Engineer: The target is a MaoC-like domain-containing protein from Bacillaceae, and the binder is a nanobody.

Target sequence: MFNLIQWTIKQEDIESYAHASGDHNPIHTDAEYAIKAGLPGCIAHGMLVMALGSRAIDEWCAEPLTSYDARFQAMTYPDEPLAIKGSWINEEAGKGSVIIENEAGEVKMKGIFTVKR

Starting nanobody: QVQLVESGGGMVQPGGSLRLSCAASGFTFGDYDMAWVRRAPGKGPEWVSTIKYVRISQYYADSVKGRFTISRDNAKNTLYLQMNSLKPEDTALYYCARIDVVTRGGIETASIYWGQGTQVTVSS

The predicted pose of the binder on its target:
Amino acid sequence: MFNLIQWTIKQEDIESYAHASGDHNPIHTDAEYAIKAGLPGCIAHGMLVMALGSRAIDEWCAEPLTSYDARFQAMTYPDEPLAIKGSWINEEAGKGSVIIENEAGEVKMKGIFTVKR
Amino acid sequence: QVQLVESGGGMVQPGGSLRLSCAASGFTFGDYDMAWVRRAPGKGPEWVSTIKYVRISQYYADSVKGRFTISRDNAKNTLYLQMNSLKPEDTALYYCARIDVVTRGGIETASIYWGQGTQVTVSS
Repeated sequence: MFNLIQWTIKQEDIESYAHASGDHNPIHTDAEYAIKAGLPGCIAHGMLVMALGSRAIDEWCAEPLTSYDARFQAMTYPDEPLAIKGSWINEEAGKGSVIIENEAGEVKMKGIFTVKR
Repeated sequence: QVQLVESGGGMVQPGGSLRLSCAASGFTFGDYDMAWVRRAPGKGPEWVSTIKYVRISQYYADSVKGRFTISRDNAKNTLYLQMNSLKPEDTALYYCARIDVVTRGGIETASIYWGQGTQVTVSS
């Protein structure tokens, strides 16, 4: 039961990640391509959404993150306000959960993490 | 069990150089893409550089391109980041990361394994 964290991904964050990762799939960086593919515009990489979860875990936990797994369930758009929620699954083992959703309650990502004990 | 141990951080003046190392164990190092990710105070994580295991392709954030060089030595299970022409903006905790992305039945899952990080501080 951690304090809720709010965050918004910007298009420049998406483009920076694309360059750093080499993931240049045009659904992330070419708005006309994304619209033609049936989206309202560019979408964030799943890995970038996952990175927001890791920042939240670093704010919640003093111990360093050792493992982190995520399942992506919906597309995340630039400028879409996100809520990052988390709780312990097993606090003694350092195992917790993180969920990222928009303000309408649409789940973008569910993650499971472990911090060093 | 996957272990990643970063080293080589420190304090340098602007324009200086550092070489970061990441010792990997508990997995077949040569089969995985590896990355350096940094976190500056008050900022979210920033992907700095990625090195692919296939064809050993390297990718860089624009902010570090031309100054940083990622490399790997698969025989020594070690990832490197050579950082030249360092700027105060490069001040951050630098993490070594192993990245797995798997799609099954149209569902994408990802796993990231992190080291504890090594601090790089660039100030006069």

Where do they meet?

Analyst: The site spans target helices bearing Tyr17, Ser21, Met47, Met50 and Asp58, a loop with Gly22 and Asp23, and a strand from Thr66 to Phe72. The nanobody's CDR3 runs along that strand, pairing backbone to backbone, while CDR2 and framework residues reach the helices. Numbering is sequential along each chain rather than by an antibody scheme. All structures and binding effects here are computed predictions, so experiments could show something different.

Engineer: The starting design is the running best. What happens with Y59S in CDR2 and A110I in CDR3?

Analyst: The pair is predicted to impair binding. Binder Tyr59 originally rests against target Ser21 and Gly22, while binder Ala110 nestles against target Met50 and Phe72. Serine may cover too little surface, or branched isoleucine may crowd its neighbours. The variant has no reliable pose to distinguish these ideas, and it is dropped.

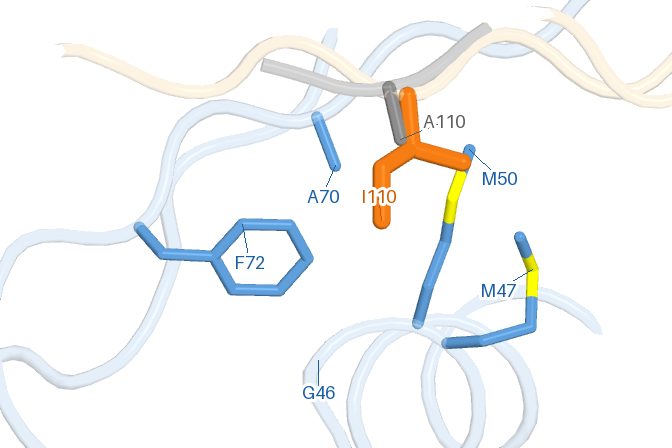
A110I, with the old side chain gray, the new one orange, and target Gly46, Met47, Met50, Ala70 and Phe72 blue. Throughout, dashed lines are the polar contacts of just the one model drawn; the description keeps to bonds found in a majority of the models.

Engineer: What about E108R in CDR3?

Analyst: This substitution is predicted to impair binding and is not kept. Binder Glu108 lies against target Phe72 and shares a backbone hydrogen bond with it. Arginine reverses the charge but could make the same bond, so with its placement uncertain, the contacts leave the loss unexplained.

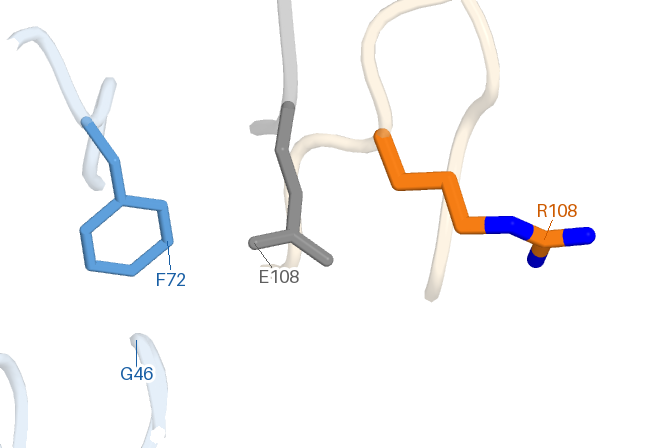
E108R laid onto the earlier pose, with target Gly46 and Phe72.

Engineer: And Y59T, I99L, E108M and Y113G together?

Analyst: They are predicted to impair binding severely, so the starting design stays. Its Tyr59, Ile99, Glu108 and Tyr113 touch target Ser21, Met47, Phe72 and Ser67, respectively. No dependable complex emerges for the variant. Removing two aromatic rings and loosening the backbone with glycine could both hurt, but neither is isolated.

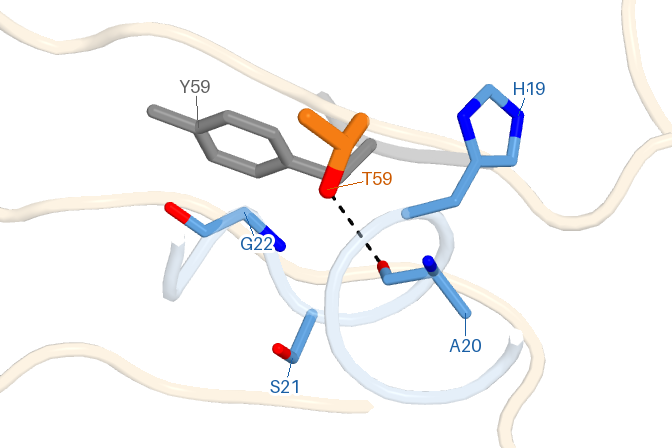
Y59T beside target His19, Ala20, Ser21 and Gly22.

Engineer: How do I99V and T109N fare in CDR3?

Analyst: The prediction is impaired binding, and both are discarded. Binder Ile99 meets target Met47, and binder Thr109 meets target Arg71. The new contacts are uncertain, though valine shortens a hydrophobic side chain and asparagine generally suits an extended strand less than threonine does.

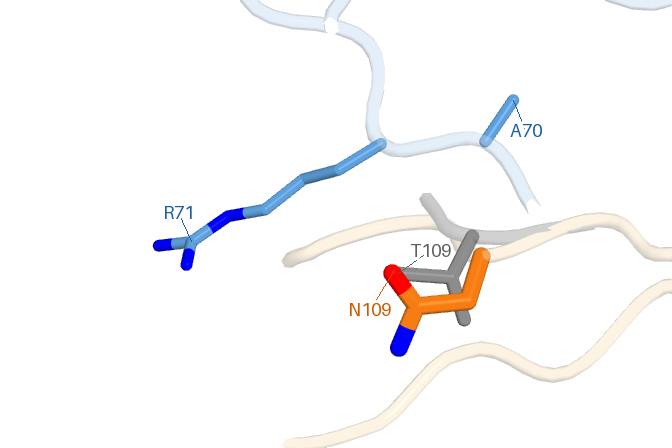
T109N near target Ala70 and Arg71.

Engineer: The next step combines V101K, I107V, T109Y and Y113F, all in CDR3. What follows?

Analyst: It is predicted to improve binding and becomes the running best. Binder Lys101 preserves valine's contact with target Met47 and adds a salt bridge to target Asp23, a double role suited to a hydrocarbon chain with a charged tip. Binder Val107 and Tyr109 still meet target Arg71, and binder Phe113 still meets target Ser67. The salt bridge and tyrosine's broad face are plausible gains, but the credit belongs to the group.

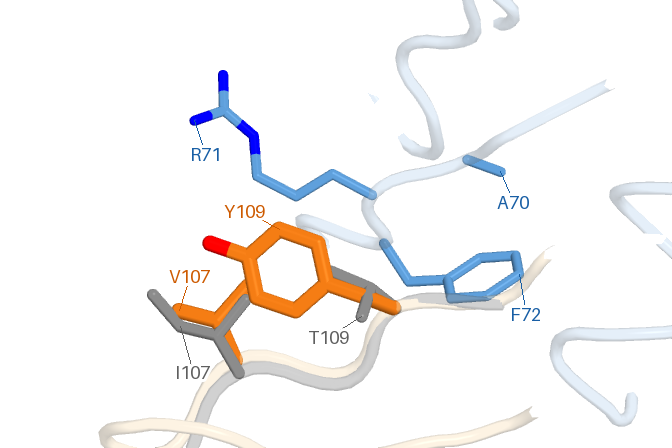
T109Y and I107V with target Ala70, Arg71 and Phe72.

Engineer: From there, what do E108M and S111H do?

Analyst: Together they are predicted to impair binding sharply, and neither stays. Binder Glu108 sits against target Phe72, and binder Ser111 hydrogen-bonds to target Asp69. A bulkier histidine may miss that bond's geometry, although the variant cannot be placed reliably and methionine may contribute.

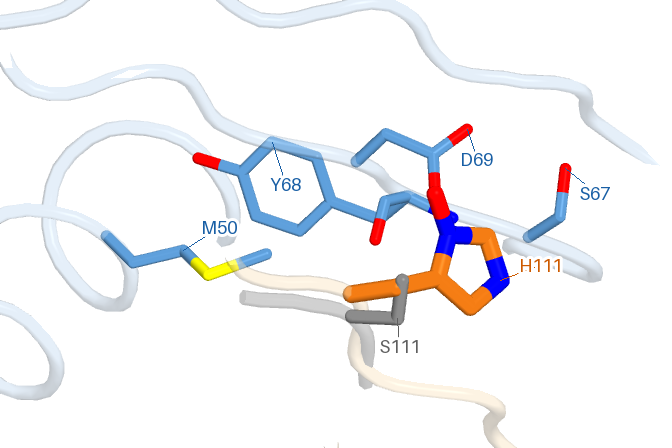
S111H among target Met50, Ser67, Tyr68 and Asp69.

Engineer: What about S111R alone?

Analyst: Predicted binding is essentially unchanged, so the running best keeps serine. Binder Arg111 replaces the hydrogen bond to target Asp69 with a salt bridge and close contact. The cost of ordering and desolvating a long, charged side chain may offset the attraction.

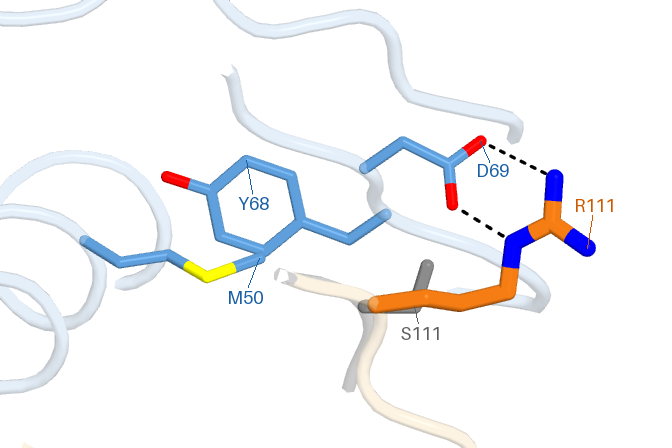
S111R with target Met50, Tyr68 and Asp69.

Engineer: And E108R on this running best?

Analyst: Here it is predicted to impair binding greatly, and it is set aside. Binder Glu108 pairs with the backbone of target Phe72, whereas the arginine variant has no trustworthy pose. That contact again offers no clear reason.

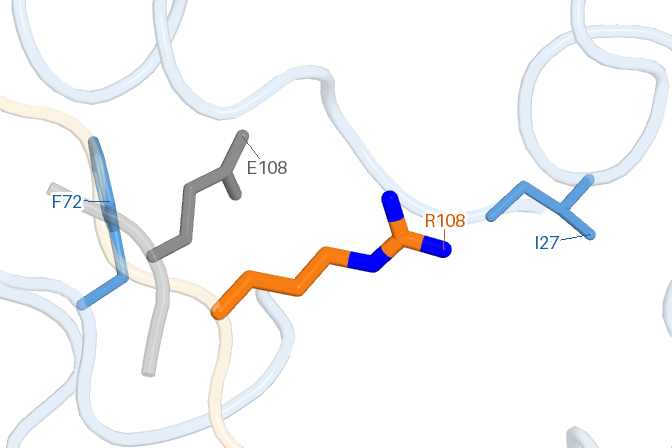
E108R shown with target Ile27 and Phe72.

Engineer: What comes of T50Q and Y59V in CDR2, with I99L and S111I in CDR3?

Analyst: This step is predicted to impair binding heavily and is dropped. Binder Thr50 hydrogen-bonds to the backbone of target Ala20 and, like binder Tyr59, touches target Ser21. Glutamine may be too long there and valine too small. Leucine reshapes the side chain facing target Met47, and isoleucine lacks serine's hydroxyl for target Asp69. With the new arrangement unresolved, any could matter.

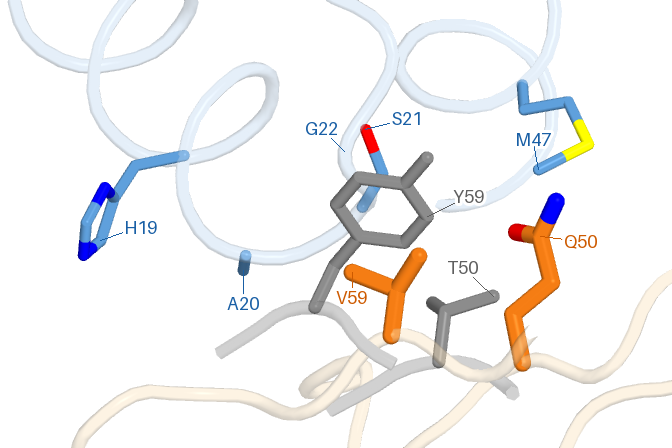
Y59V and T50Q near target His19, Ala20, Ser21, Gly22 and Met47.

Engineer: How about E108Y, A110K, S111N and F113L?

Analyst: Binding is predicted to be strongly impaired, so none is retained. In the running best, these positions follow the target strand past Phe72, Ala70, Asp69 and Ser67. Lysine would bring bulk and charge where binder Ala110 meets hydrophobic target Met50 and Phe72. That is only one candidate cause, since the variant's pose is uncertain.

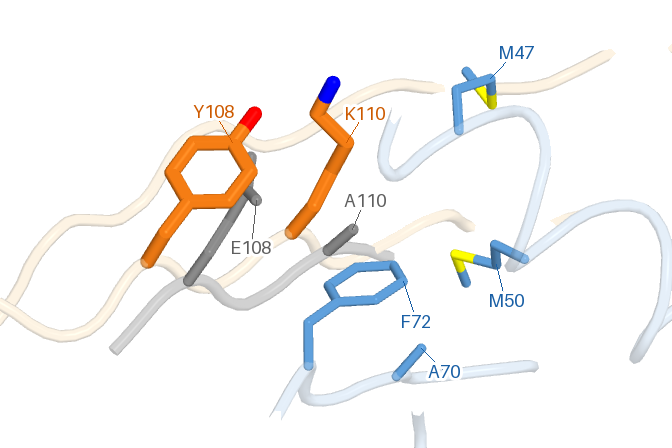
A110K and E108Y with target Met47, Met50, Ala70 and Phe72.

Engineer: What does K52Y do in CDR2?

Analyst: It is predicted to impair binding severely, and lysine stays. Binder Lys52 only grazes target Ser21, yet the tyrosine variant yields no convincing complex. A rigid ring might fit poorly, or the positive charge might matter, but so slight a contact explains little.

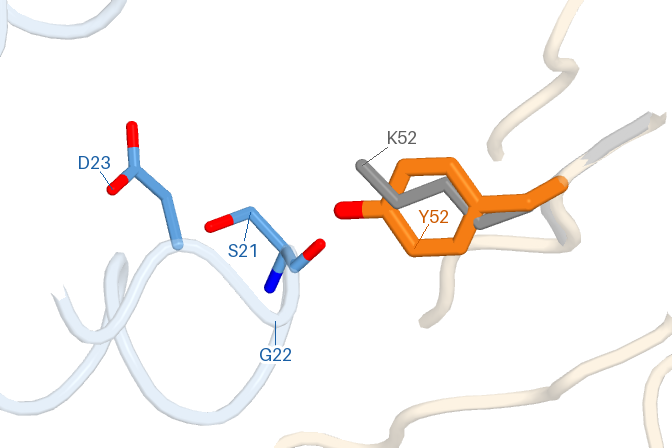
K52Y laid onto the earlier pose, beside target Ser21, Gly22 and Asp23.

Engineer: And Y59L by itself?

Analyst: Leucine is predicted to impair binding greatly and is not adopted. Binder Tyr59 covers target Ser21 and Gly22, where glycine's lack of a side chain can let a ring lie close to the backbone. Leucine's placement is unclear, but this single substitution suggests that hydrophobicity alone cannot replace tyrosine.

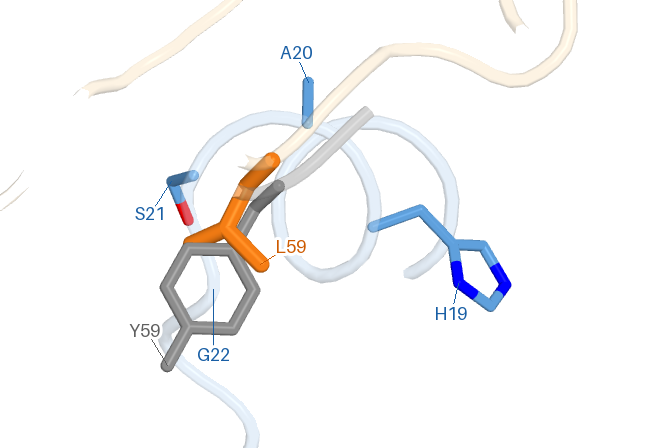
Y59L next to target His19, Ala20, Ser21 and Gly22.

Engineer: What if E108M comes with S111N?

Analyst: That combination is predicted to impair binding sharply, leaving the running best as it is. The original contacts with target Phe72 and Asp69 cannot be confirmed in the variant. Asparagine can donate a hydrogen bond, though perhaps not at serine's reach, and its effect cannot be separated from methionine's.

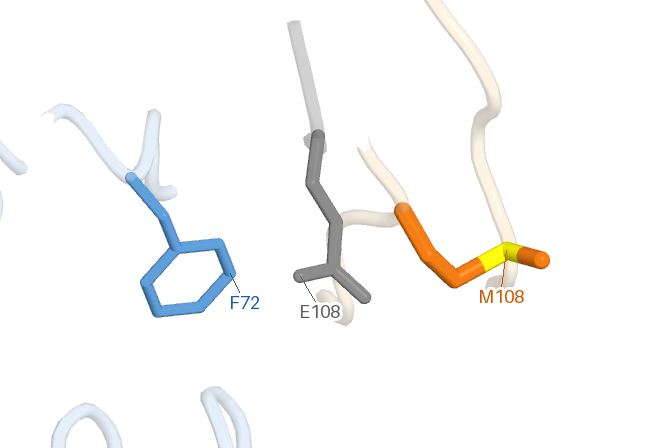
E108M laid onto the earlier pose, with target Phe72.

Engineer: What about V102T with E108R, both in CDR3?

Analyst: They are predicted to improve binding, and both enter the running best. Binder Arg108 keeps glutamate's backbone bond and contact with target Phe72, while binder position 102 has no persistent target contact before or after. E108R alone fares much worse on the same background, so V102T makes the difference when arginine is present. Swapping a methyl for a hydroxyl may alter the loop's preferred shape, but the contacts do not show how.

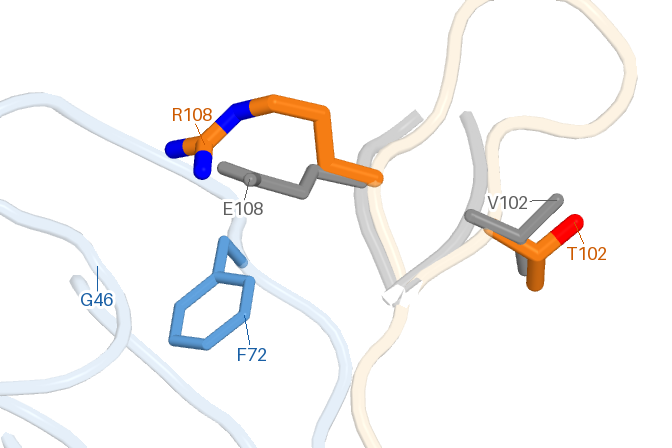
E108R and V102T with target Gly46 and Phe72.

Engineer: How does D100R in CDR3 fare on that design?

Analyst: It is predicted to improve binding greatly and is carried forward. Neither aspartate nor arginine at binder position 100 holds a lasting contact with the target, but binder Phe113 now also touches target Thr66. The charge reversal may therefore act indirectly, through loop shape or overall electrostatics.

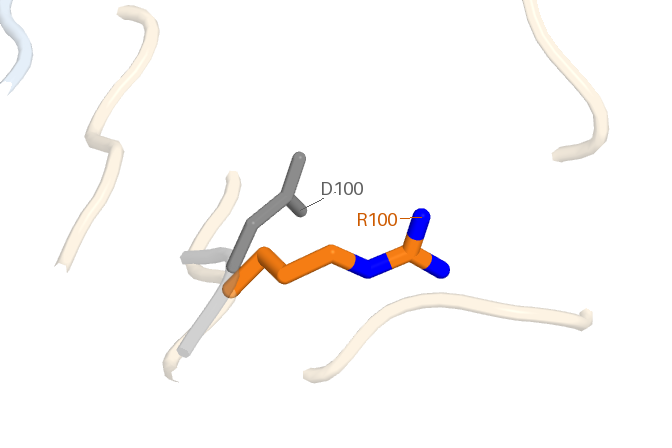
D100R, with no target residue close enough to be drawn.

Engineer: And R108W together with A110R?

Analyst: The prediction is severely impaired binding, so both are discarded. Binder Arg108 and Ala110 pair with the backbones of target Phe72 and Ala70, and the variant has no dependable pose. Arginine may overfill alanine's space beside target Met50, as isoleucine and lysine might, though each comes with other substitutions.

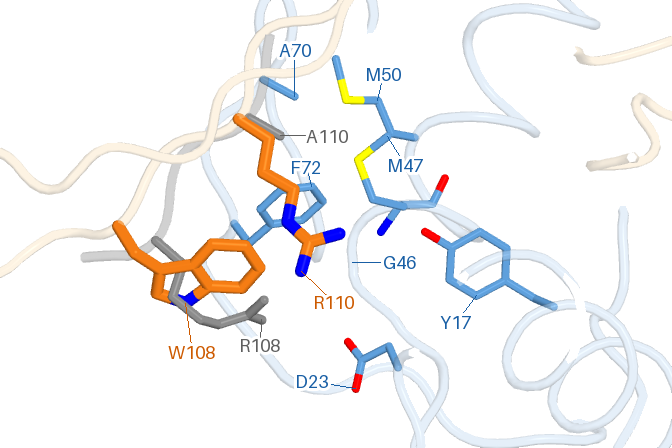
A110R and R108W amid target residues including Met47, Met50, Ala70 and Phe72.

Engineer: What happens when Y109T and F113Y restore two starting residues?

Analyst: The reversal is predicted to impair binding strongly and is not kept. Binder Thr109 still touches target Arg71, but binder Tyr113 retains only target Ser67, losing Thr66. The hydrogen bond from binder Ser111 to target Asp69 also disappears. The smaller side chain at 109, the added hydroxyl at 113, or both may shift how CDR3 sits along the strand.

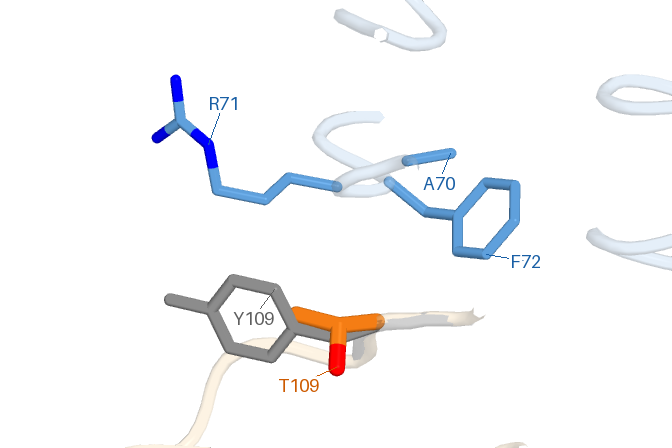
Y109T beside target Ala70, Arg71 and Phe72.

Engineer: What does S111A do?

Analyst: It is predicted to impair binding heavily, so serine remains. Alanine removes the hydroxyl that binder Ser111 offers target Asp69, and no reliable pose results. Since arginine also engages that aspartate and is tolerated, a polar link here appears important.

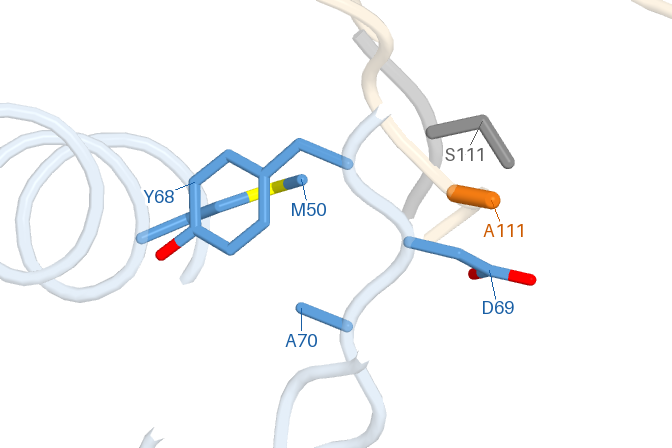
S111A with target Met50, Tyr68, Asp69 and Ala70.

Engineer: Which design is best overall?

Analyst: The one carrying D100R, V101K, V102T, I107V, E108R, T109Y and Y113F. It is predicted to bind far better than the start, with a confidently modelled interface.

Final nanobody: QVQLVESGGGMVQPGGSLRLSCAASGFTFGDYDMAWVRRAPGKGPEWVSTIKYVRISQYYADSVKGRFTISRDNAKNTLYLQMNSLKPEDTALYYCARIRKTTRGGVRYASIFWGQGTQVTVSS

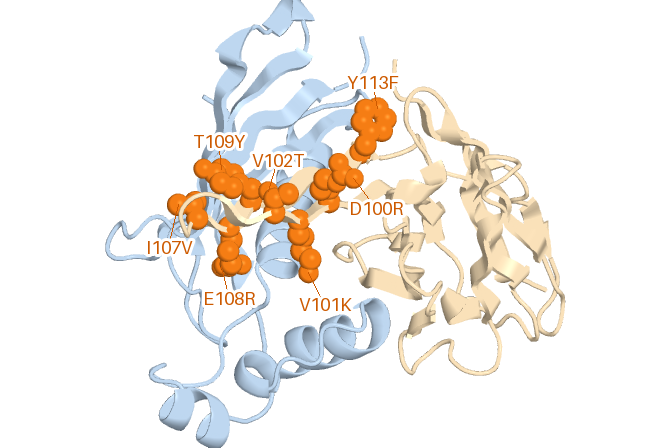
The whole final complex, with the target pale blue, the binder pale orange and side chains that differ from the start as orange spheres.

Engineer: So what does this target want from a binder?

Analyst: The predictions favor an extended stretch whose positions 108, 110, 112 and 114 pair with the backbones of target Phe72, Ala70, Tyr68 and Thr66. Along it, they favor a small binder residue at 110 against target Met50 and Phe72, and a well-placed hydrogen-bond donor at 111 for target Asp69. Binder Tyr109 and Phe113 are supported as a pair, facing target Arg71 and Thr66 with Ser67.

Elsewhere, the favored design keeps binder Tyr59 over target Ser21 and Gly22, binder Thr50 bonded to target Ala20, and binder Lys52 nearby. Binder Trp47, Ile99 and Lys101 offer hydrophobic surface to target Met47, with the lysine also reaching target Asp23. Framework Arg39 and Asp62 make polar links to target Asp58 and His19, though neither is varied. Binder Arg100 is favored without steady target contact, and Arg108 only alongside Thr102.

The predictions argue against removing the ring at binder position 59, stripping the polar group from 111, placing tyrosine at 52 and, less certainly, adding bulk at 110.